User: A tryptophan sits in a loop beside the strands that make up this site, on an F5/8 type C domain-containing protein from a Planctomycetaceae bacterium. The binder is an antibody Fv, numbered sequentially along each chain.

Target: MAGELTPLVLLPRYSTFVGTSTGGAGKEYVTIAMDVTEFERAILNCWRGKLLGTSPTFGLTFQESSDQQTWSTCAGTNVSAYDPGEETEGQASATISKQWFRVKVVLGGTAPAATCWAVGFLERRLS

Starting binder: VH: QVQLQESGPGLVAPSQSLSITCTVSGFSDDDFDINWVRQPPGKGLEWLGMIIFRGRTFYNSALKSRLSISKDNSKSQVFLKMNSLHTDDTARYYCARTGDDDKFYWGQGTTVTVSS VL: DIVLTQSPASLSASVGETVTITCRASGNVDFPFAWYQQKQGKSPQLLVYYISILGDGVPSRFSGSGSGTQYSLKINSLQPDDFGSYYCQHLEDYIYTFGGGTKLEIK

Here is the predicted structure of the unmutated complex.
């Protein structure tokens, strides 16, 4: 039956991302794609430490794909730069609808930097 | 190049049902997510719903009871059905494919007028 | 449900001016946040996605920013081709929401 949970670490503790010193368009990072065919739901938590940089922005989203070429957001947890001086934690729950799953992180602002993690559980599909 | 073409009835009477077809061409016939968005004359965009790759559907909560979205992968077509039409449902109806990074690629839209 | 409130609803400005359009969310929104431009009689076109990333072919005089509940689109050195309507968009749990729109008229 559905309900069996498999632990998942998408971004391990102290994953650290940096952007450009000149500002402009955001800097994007993605994880390796994961085959999630056997799973029907994801329960995801993420955390972001204090943002560094000038007028920094930070985004973290969870993406799915059937072909690893077109990626759309499955469920996003915005641990945003609402208050850059403070850490933020978020949670999302998503129905898995495609074979491939990954995390995307986007940084904006001048010389931005952030430390984060993203972990959760995949709920196994039972037939 | 992916192309989207909406086709619909043009004029429909109140209390009847609306049916619009989105035909997708110029891409693989097996993997597309399609949104429906409408725009009443002189007003803003309103998202109606979406059908994703394997046929799961999601709807604007305010309209969910009247909407049905389905697809036919063999014909690369997606269908919007809306029941119990009111004159307020007069609008231009767009289909839009969800592309990379959730970017919408829009069709030209088709105008539907709900009037006696 | 999150509501996106754009301001101003309409705006007139001269060529060469800098304008800013704002979009306020009724609560904190998920990261996928975009801006679309719609010229009269045409379909909407992507300007900005992920708050601040420009779409393909979008001039650098456009820029997006924001966090939490407050987002903005800035247009530097306004051009005649920029008139039309602008919409913010948010995605959460497969549900999209558009703002009410801002109509930009060029004097």
């Amino acid at each position: 039956m559905a309900g069996e949970l498999t632990p998942l670490v998408l971004l391990p503790r102290y994953s650290t991302f940096v952007g450009t010193s000149t500002g402009g368009a955001g800097k994007e990072y993605v994880t390796i794609a994961m085959d999630v065919t056997e799973f029907e739901r994801a329960i995801l938590n993420c955390w972001r430490g204090k943002l560094l940089g000038t007028s920094p922005t930070f985004g973290l989203t969870f993406q799915e794909s059937s072909d690893q070429q077109t990626w759309s957001t499955c469920a996003g947890t915005n641990v945003s730069a609402y208050d850059p001086g403070e850490e933020t934690e978020g949670q999302a729950s998503a129905t898995i609808s495609k074979q491939w799953f990954r995390v995307k992180v986007v940084l904006g602002g001048t010389a931005p930097a952030a430390t984060c993690w993203a972990v959760g559980f995949l709920e196994r599909r039972l037939s | 190049q992916v192309q989207l073409q909406e086709s619909g009835p043009g004029l429909v009477a109140p209390s009847q049902s609306l049916s619009i077809t989105c035909t997708v061409s110029g891409f693989s016939d097996d993997d597309f997510d399609i949104n429906w968005v409408r725009q009443p004359p002189g007003k803003g965009l309103e998202w109606l719903g979406m059908i994703i790759f394997r046929g799961r559907t999601f709807y604007n909560s305010a309209l969910k009871s009247r909407l049905s979205i389905s697809k036919d992968n063999s014909k690369s077509q997606v269908f919007l059905k809306m029941n119990s039409l009111h004159t307020d449902d007069t609008a231009r109806y767009y289909c839009a494919r969800t592309g990379d990074d959730d970017k919408f690629y829009w069709g030209q839209g088709t105008t539907v007028t709900v009037s006696s | 449900d999150i509501v996106l409130t754009q301001s101003p609803a309409s705006l007139s400005a001269s060529v060469g001016e800098t304008v800013t359009i704002t979009c306020r969310a009724s609560g904190n929104v998920d990261f996928p946040f975009a801006w679309y431009q719609q010229k009269q009689g045409k379909s909407p076109q992507l300007l900005v996605y992920y708050i601040s990333i420009l779409g393909d072919g979008v001039p650098s005089r456009f820029s997006g920013s924001g966090s939490g509940t407050q987002y903005s689109l800035k247009i530097n050195s306004l051009q005649p081709d920029d008139f039309g309507s602008y919409y913010c968009q948010h995605l959460e749990d497969y549900i999209y929401t558009f703002g009410g729109g801002t109509k930009l008229e060029i004097k």

What holds them together?

Model: Every structure and outcome here reflects a model's prediction, not an experiment. Three aspartates in heavy-chain CDR-H3 line the target's Trp71 to Thr73 stretch, while light-chain aromatics lie across strands near the target's Val106.

User: How does heavy-chain Asp100Arg/light-chain Tyr49Phe compare with the starting parent?

Model: It probably underperforms by a wide margin. Asp100 hydrogen-bonds to the target's Trp71 backbone, whereas Tyr49 only grazes the target's Glu28. Reversing the charge at 100 is a plausible cause, but the mutant cannot be placed reliably, and neither swap is isolated.

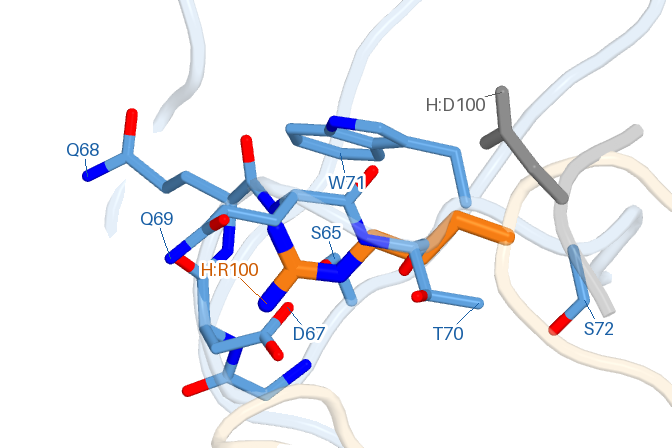
Heavy-chain Asp100Arg overlaid on the parent's pose near target Thr70 and Trp71, with the old side chain gray, the new orange and target residues blue. Throughout, dashed lines are the polar contacts of just the one model drawn; some don't hold up in repeat predictions, and the text doesn't count them.

User: Is light-chain Tyr50Trp predicted to strengthen or weaken binding?

Model: To weaken it greatly. In CDR-L2, Tyr50 hydrogen-bonds to the target's Gln63 and rests against Lys104 and Val106. No dependable pose emerges with tryptophan, which lacks the hydroxyl and may be too bulky.

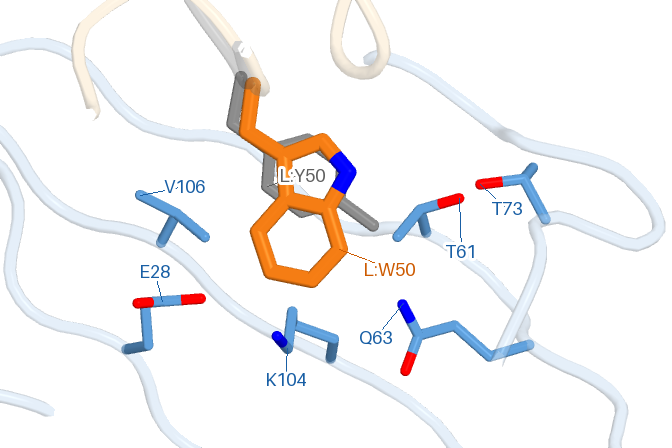
Light-chain Tyr50Trp overlaid on the parent's pose near target Gln63, Lys104 and Val106.

User: Suppose heavy-chain Phe53Asp/light-chain Leu54Val were present. Would the binder be poorer?

Model: No, it is predicted to be better, and becomes the parent. In CDR-H2, Phe53 leans on the target's Ser66; aspartate hydrogen-bonds to that serine and touches Lys98. An acid plausibly suits this polar, basic spot. Light-chain position 54 makes no lasting contact either way, though its contribution cannot be excluded.

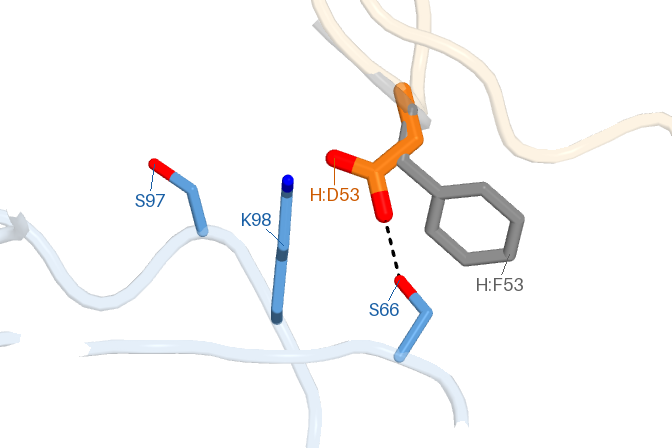
Heavy-chain Phe53Asp with target Ser66, Ser97 and Lys98.

User: Would you expect light-chain Pro32Glu/Ile53Phe to help engage the target?

Model: Yes, it is expected to help, and both swaps carry forward. Position 32 still touches the target's Thr73, and position 53 still covers Gly26, Glu28 and Val106. Light-chain Asn28 gains a hydrogen bond to the target's Tyr82. The larger ring may cover its patch better, but these similar contacts don't reveal which swap matters.

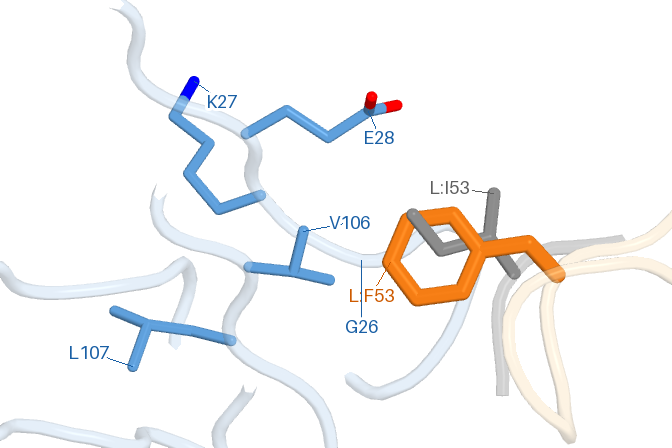
Light-chain Ile53Phe with target Gly26, Glu28 and Val106.

User: Evaluate heavy-chain Asp100Ile/light-chain Asn28Asp against this parent.

Model: It probably falls far short. Isoleucine's side chain cannot hydrogen-bond, and the link to the target's Trp71 backbone disappears. Asp28 trades the target's Tyr82 for Ala81, and light-chain Tyr50 loses its bond to the target's Gln63. Either swap could be responsible.

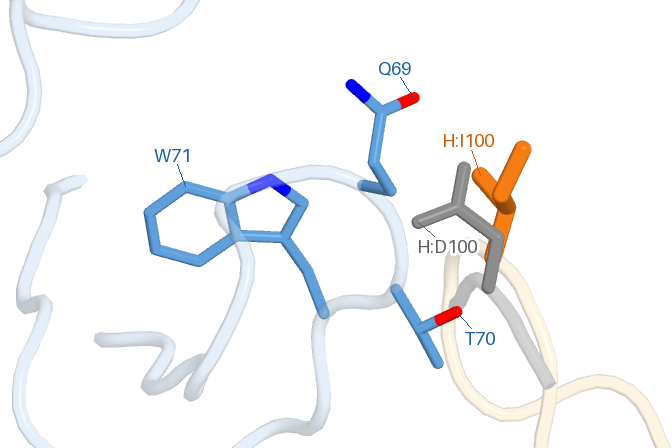
Heavy-chain Asp100Ile with target Gln69, Thr70 and Trp71.

User: Does light-chain Asn28Val strengthen or weaken binding?

Model: Neither; predicted binding stays about the same, and the parent remains. Valine gives up both the hydrogen bond and the packing with the target's Tyr82, so that CDR-L1 contact looks dispensable.

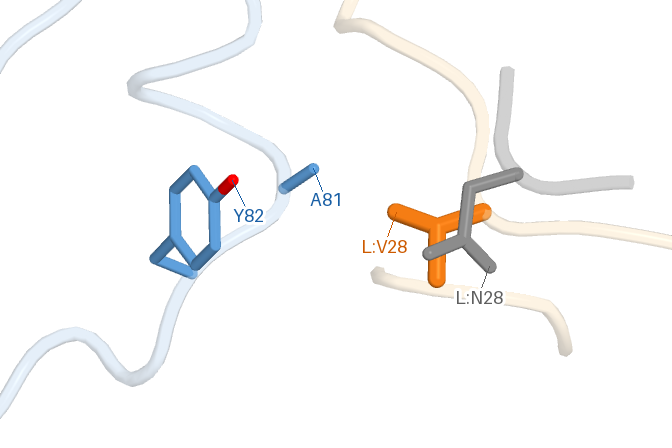
Light-chain Asn28Val with target Ala81 and Tyr82.

User: Would heavy-chain Asp100Ser/light-chain Asn28Val make a poorer binder?

Model: No, it is modelled as about equally good, and the parent stays. Serine keeps the bond to the target's Trp71 backbone and adds one to Gln69's, while Val28 touches Ala81. Since Asn28Val alone is neutral, position 100 seems to need a small hydrogen-bonding side chain more than a charge.

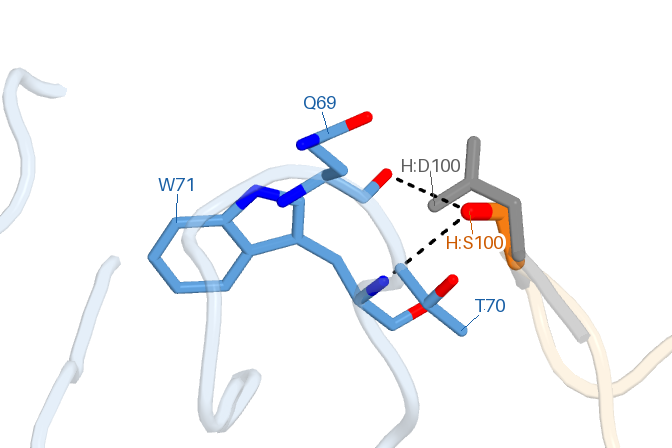
Heavy-chain Asp100Ser with target Gln69, Thr70 and Trp71.

User: Should heavy-chain Gly99Ser/Asp102Glu help engagement?

Model: No, it is predicted to hinder it severely. Position 99 only skims the target either way, and Glu102 keeps aspartate's contacts with the target's Ser72 and Thr73. However, heavy-chain Asp101 loses its bonds to the target's Gln63 and Trp71. Losing glycine's flexibility or lengthening the acid may distort CDR-H3.

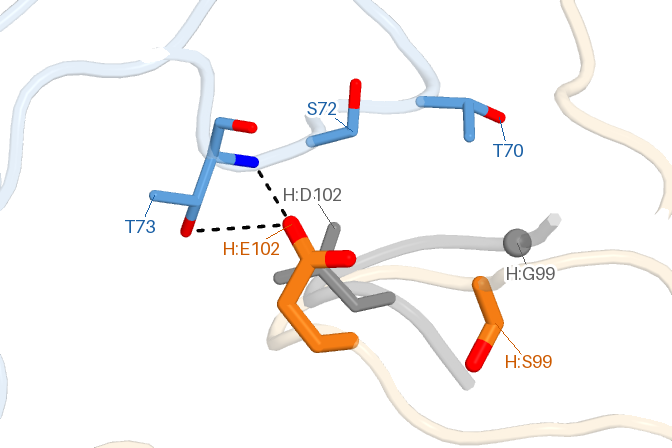
Heavy-chain Gly99Ser/Asp102Glu with target Thr70, Ser72 and Thr73.

User: How does heavy-chain Gly99Lys/light-chain Tyr50Leu measure up?

Model: It probably does much worse than the parent. Like glycine, Lys99 only brushes the target's Thr70 and Trp71. Leu50 loses the bond to the target's Gln63 and hardly reaches Lys104 or Val106. That suggests tyrosine's reach and hydroxyl matter, although lysine may also disturb its loop.

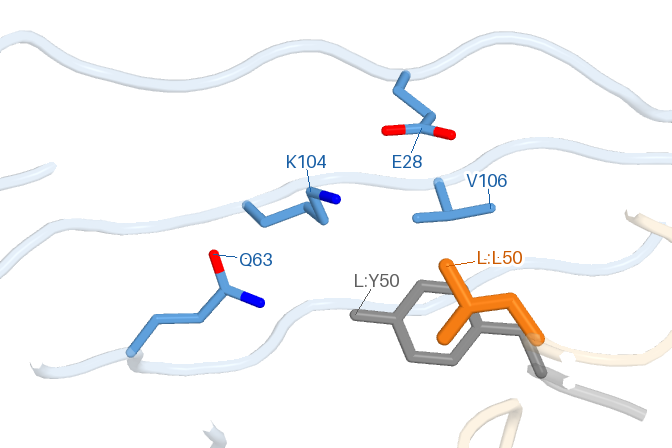
Light-chain Tyr50Leu with target Gln63, Lys104 and Val106.

User: Is heavy-chain Asp33Glu/Arg56Gln predicted to strengthen or weaken binding?

Model: To weaken it. In CDR-H1, Asp33 forms a salt bridge with the target's Lys98. The longer glutamate instead bonds to Ser72 and approaches Glu64, a like charge. Gln56 loses arginine's bond to the target's Ser97 and most of its packing on Thr95. Both losses may count.

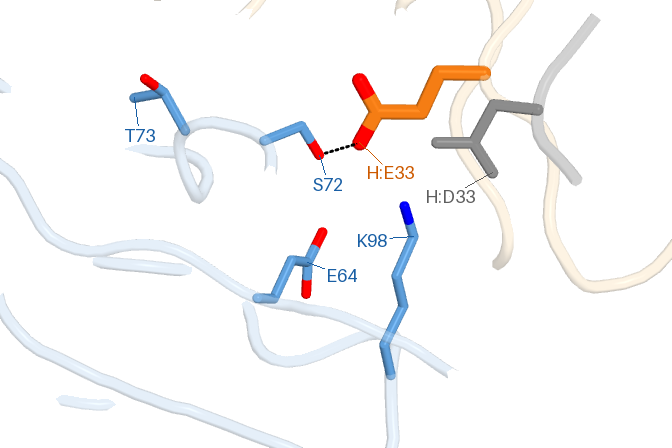
Heavy-chain Asp33Glu with target Glu64, Ser72 and Lys98.

User: Suppose the mutant carried heavy-chain Arg56Gln/Asp101Phe. Would it be poorer?

Model: Yes, far poorer in the prediction. Gln56 again gives up the target's Ser97. Asp101 bridges to the target's Lys104, bonds to Gln63 and pairs backbones with Trp71; phenylalanine loses all of these. Removing the acid from beside the target's Glu28 apparently cannot compensate.

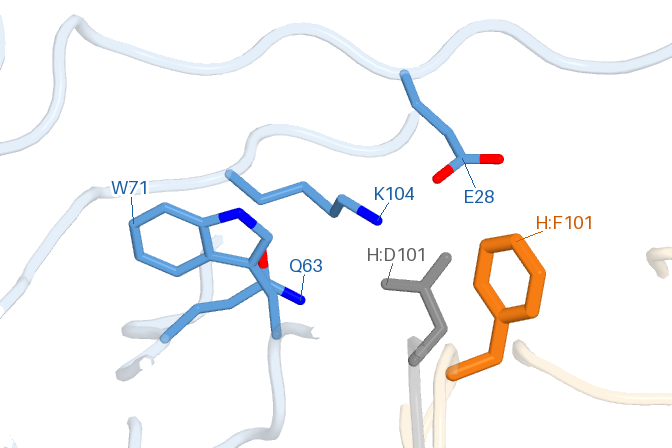
Heavy-chain Asp101Phe with target Glu28, Gln63, Trp71 and Lys104.

User: Would you expect light-chain Phe31Ile to help?

Model: Yes, it should improve predicted engagement, and it becomes the parent. Phe31 lies on the target's Gly59, Thr61 and Val106. Isoleucine keeps Gly59 and Val106 and gains a backbone hydrogen bond to Ser80, while light-chain Asp30 bonds to the target's Asn78 backbone. A smaller hydrophobic group may let CDR-L1 settle closer.

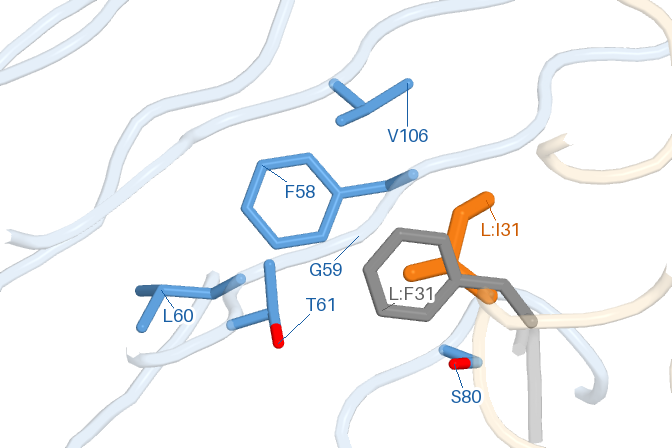
Light-chain Phe31Ile with target Gly59, Thr61, Ser80 and Val106.

User: Evaluate light-chain Ile31Val/Leu91Ser.

Model: It probably matches the parent, which stays. Valine preserves isoleucine's contacts with the target's Gly59, Ser80 and Val106. Leu91 only grazes the target's Thr73, so serine apparently has little to lose.

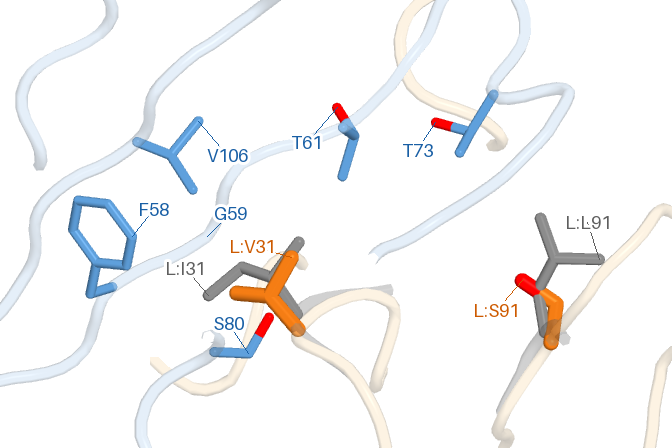
Light-chain Ile31Val/Leu91Ser with target Gly59, Thr73, Ser80 and Val106.

User: Does heavy-chain Asp31Lys/Asp102Tyr strengthen or weaken binding?

Model: The prediction is weaker binding. Position 31 goes from skimming the target's Ser66 to resting on Ser66 and Asp67. Tyr102 bonds to the target's Gln63 and Thr73 but loses the Thr73 backbone, and heavy-chain Asp101 again loses its bonds to the target's Gln63 and Trp71. As with glutamate, a larger residue at 102 may displace its neighbour, though neither case is isolated.

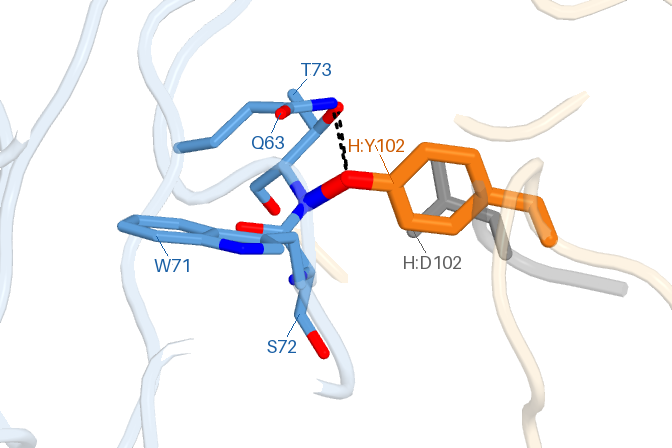
Heavy-chain Asp102Tyr with target Gln63, Trp71, Ser72 and Thr73.

User: Would heavy-chain Asp101Glu/light-chain Ile31Thr make the binder poorer?

Model: Yes, it is computed to be poorer. Glu101 keeps aspartate's bonds and adds a salt bridge to the target's Arg102. Thr31 keeps the target's Gly59 and Ser80 but loses Val106. Lost hydrophobic packing could explain the decline, as could strain from the longer acid.

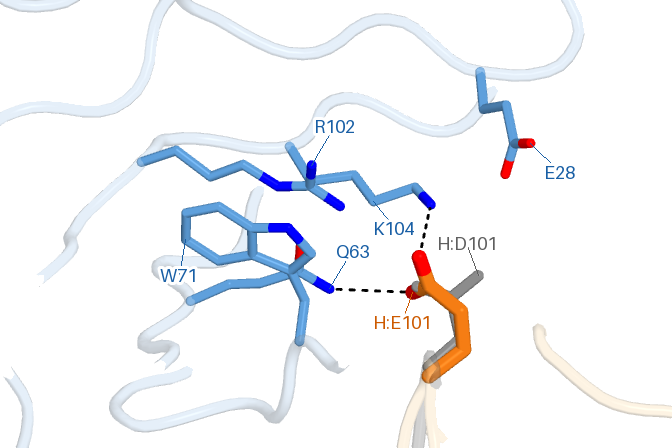
Heavy-chain Asp101Glu with target Gln63, Trp71, Arg102 and Lys104.

User: Should heavy-chain Asp100Gly/light-chain Tyr50Ile help engagement?

Model: No, it is expected to hinder it badly. Gly100 loses the bond to the target's Trp71 backbone. Ile50 keeps the target's Val106 but loses Gln63 and Lys104. Each swap removes a hydrogen-bonding side chain, and their effects cannot be separated.

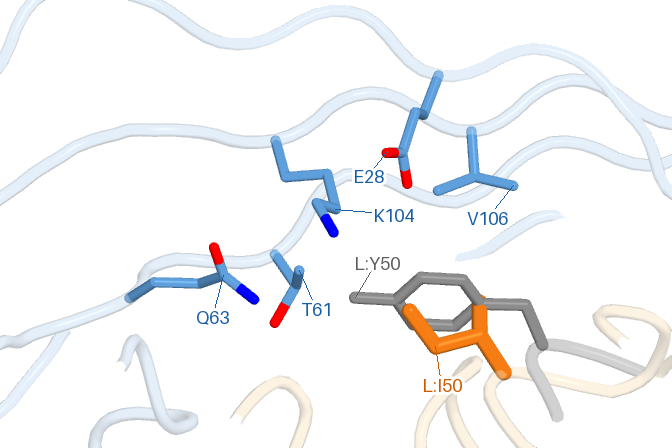
Light-chain Tyr50Ile with target Gln63, Lys104 and Val106.

User: Which design comes out best?

Model: The one with heavy-chain Phe53Asp and light-chain Phe31Ile/Pro32Glu/Ile53Phe/Leu54Val. It is predicted to bind far better than the start, with a confidently modelled interface.

Its sequence: VH: QVQLQESGPGLVAPSQSLSITCTVSGFSDDDFDINWVRQPPGKGLEWLGMIIDRGRTFYNSALKSRLSISKDNSKSQVFLKMNSLHTDDTARYYCARTGDDDKFYWGQGTTVTVSS VL: DIVLTQSPASLSASVGETVTITCRASGNVDIEFAWYQQKQGKSPQLLVYYISFVGDGVPSRFSGSGSGTQYSLKINSLQPDDFGSYYCQHLEDYIYTFGGGTKLEIK

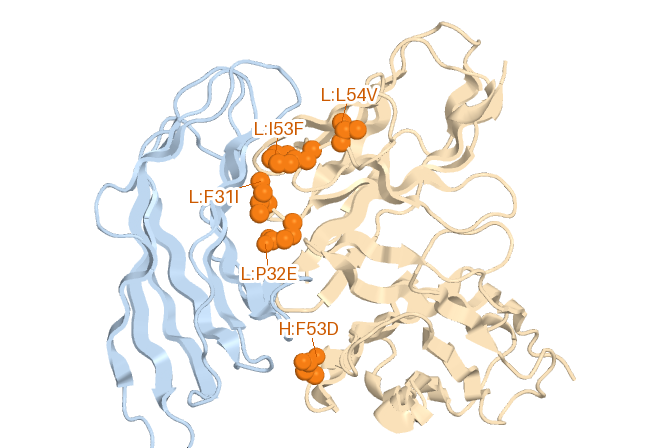
The final complex, with the target pale blue, the binder pale orange and side chains differing from the start as orange spheres.

User: What does this target want from a binder?

Model: The predictions favor short, polar side chains along the target's Trp71 to Thr73 stretch: aspartate or serine at heavy-chain 100 and aspartates at 101 and 102, beside Gly99. They also favor heavy-chain aspartates at 33 and 53 facing the target's Lys98, with heavy-chain Arg56 reaching the target's Ser97.

Around the target's Val106, they favor light-chain Tyr50, whose hydroxyl can reach the target's Gln63, and a compact hydrophobe such as isoleucine or valine at light-chain 31. Light-chain Phe53 and Glu32 are favored as a pair, with the glutamate bonding to the target's Thr61 and Thr73 in the best design. Light-chain 28 and 91 appear tolerant.

The predictions argue against replacing light-chain Tyr50, enlarging the CDR-H3 residues or stripping their hydrogen bonds, though the CDR-H3 evidence comes entirely from paired swaps.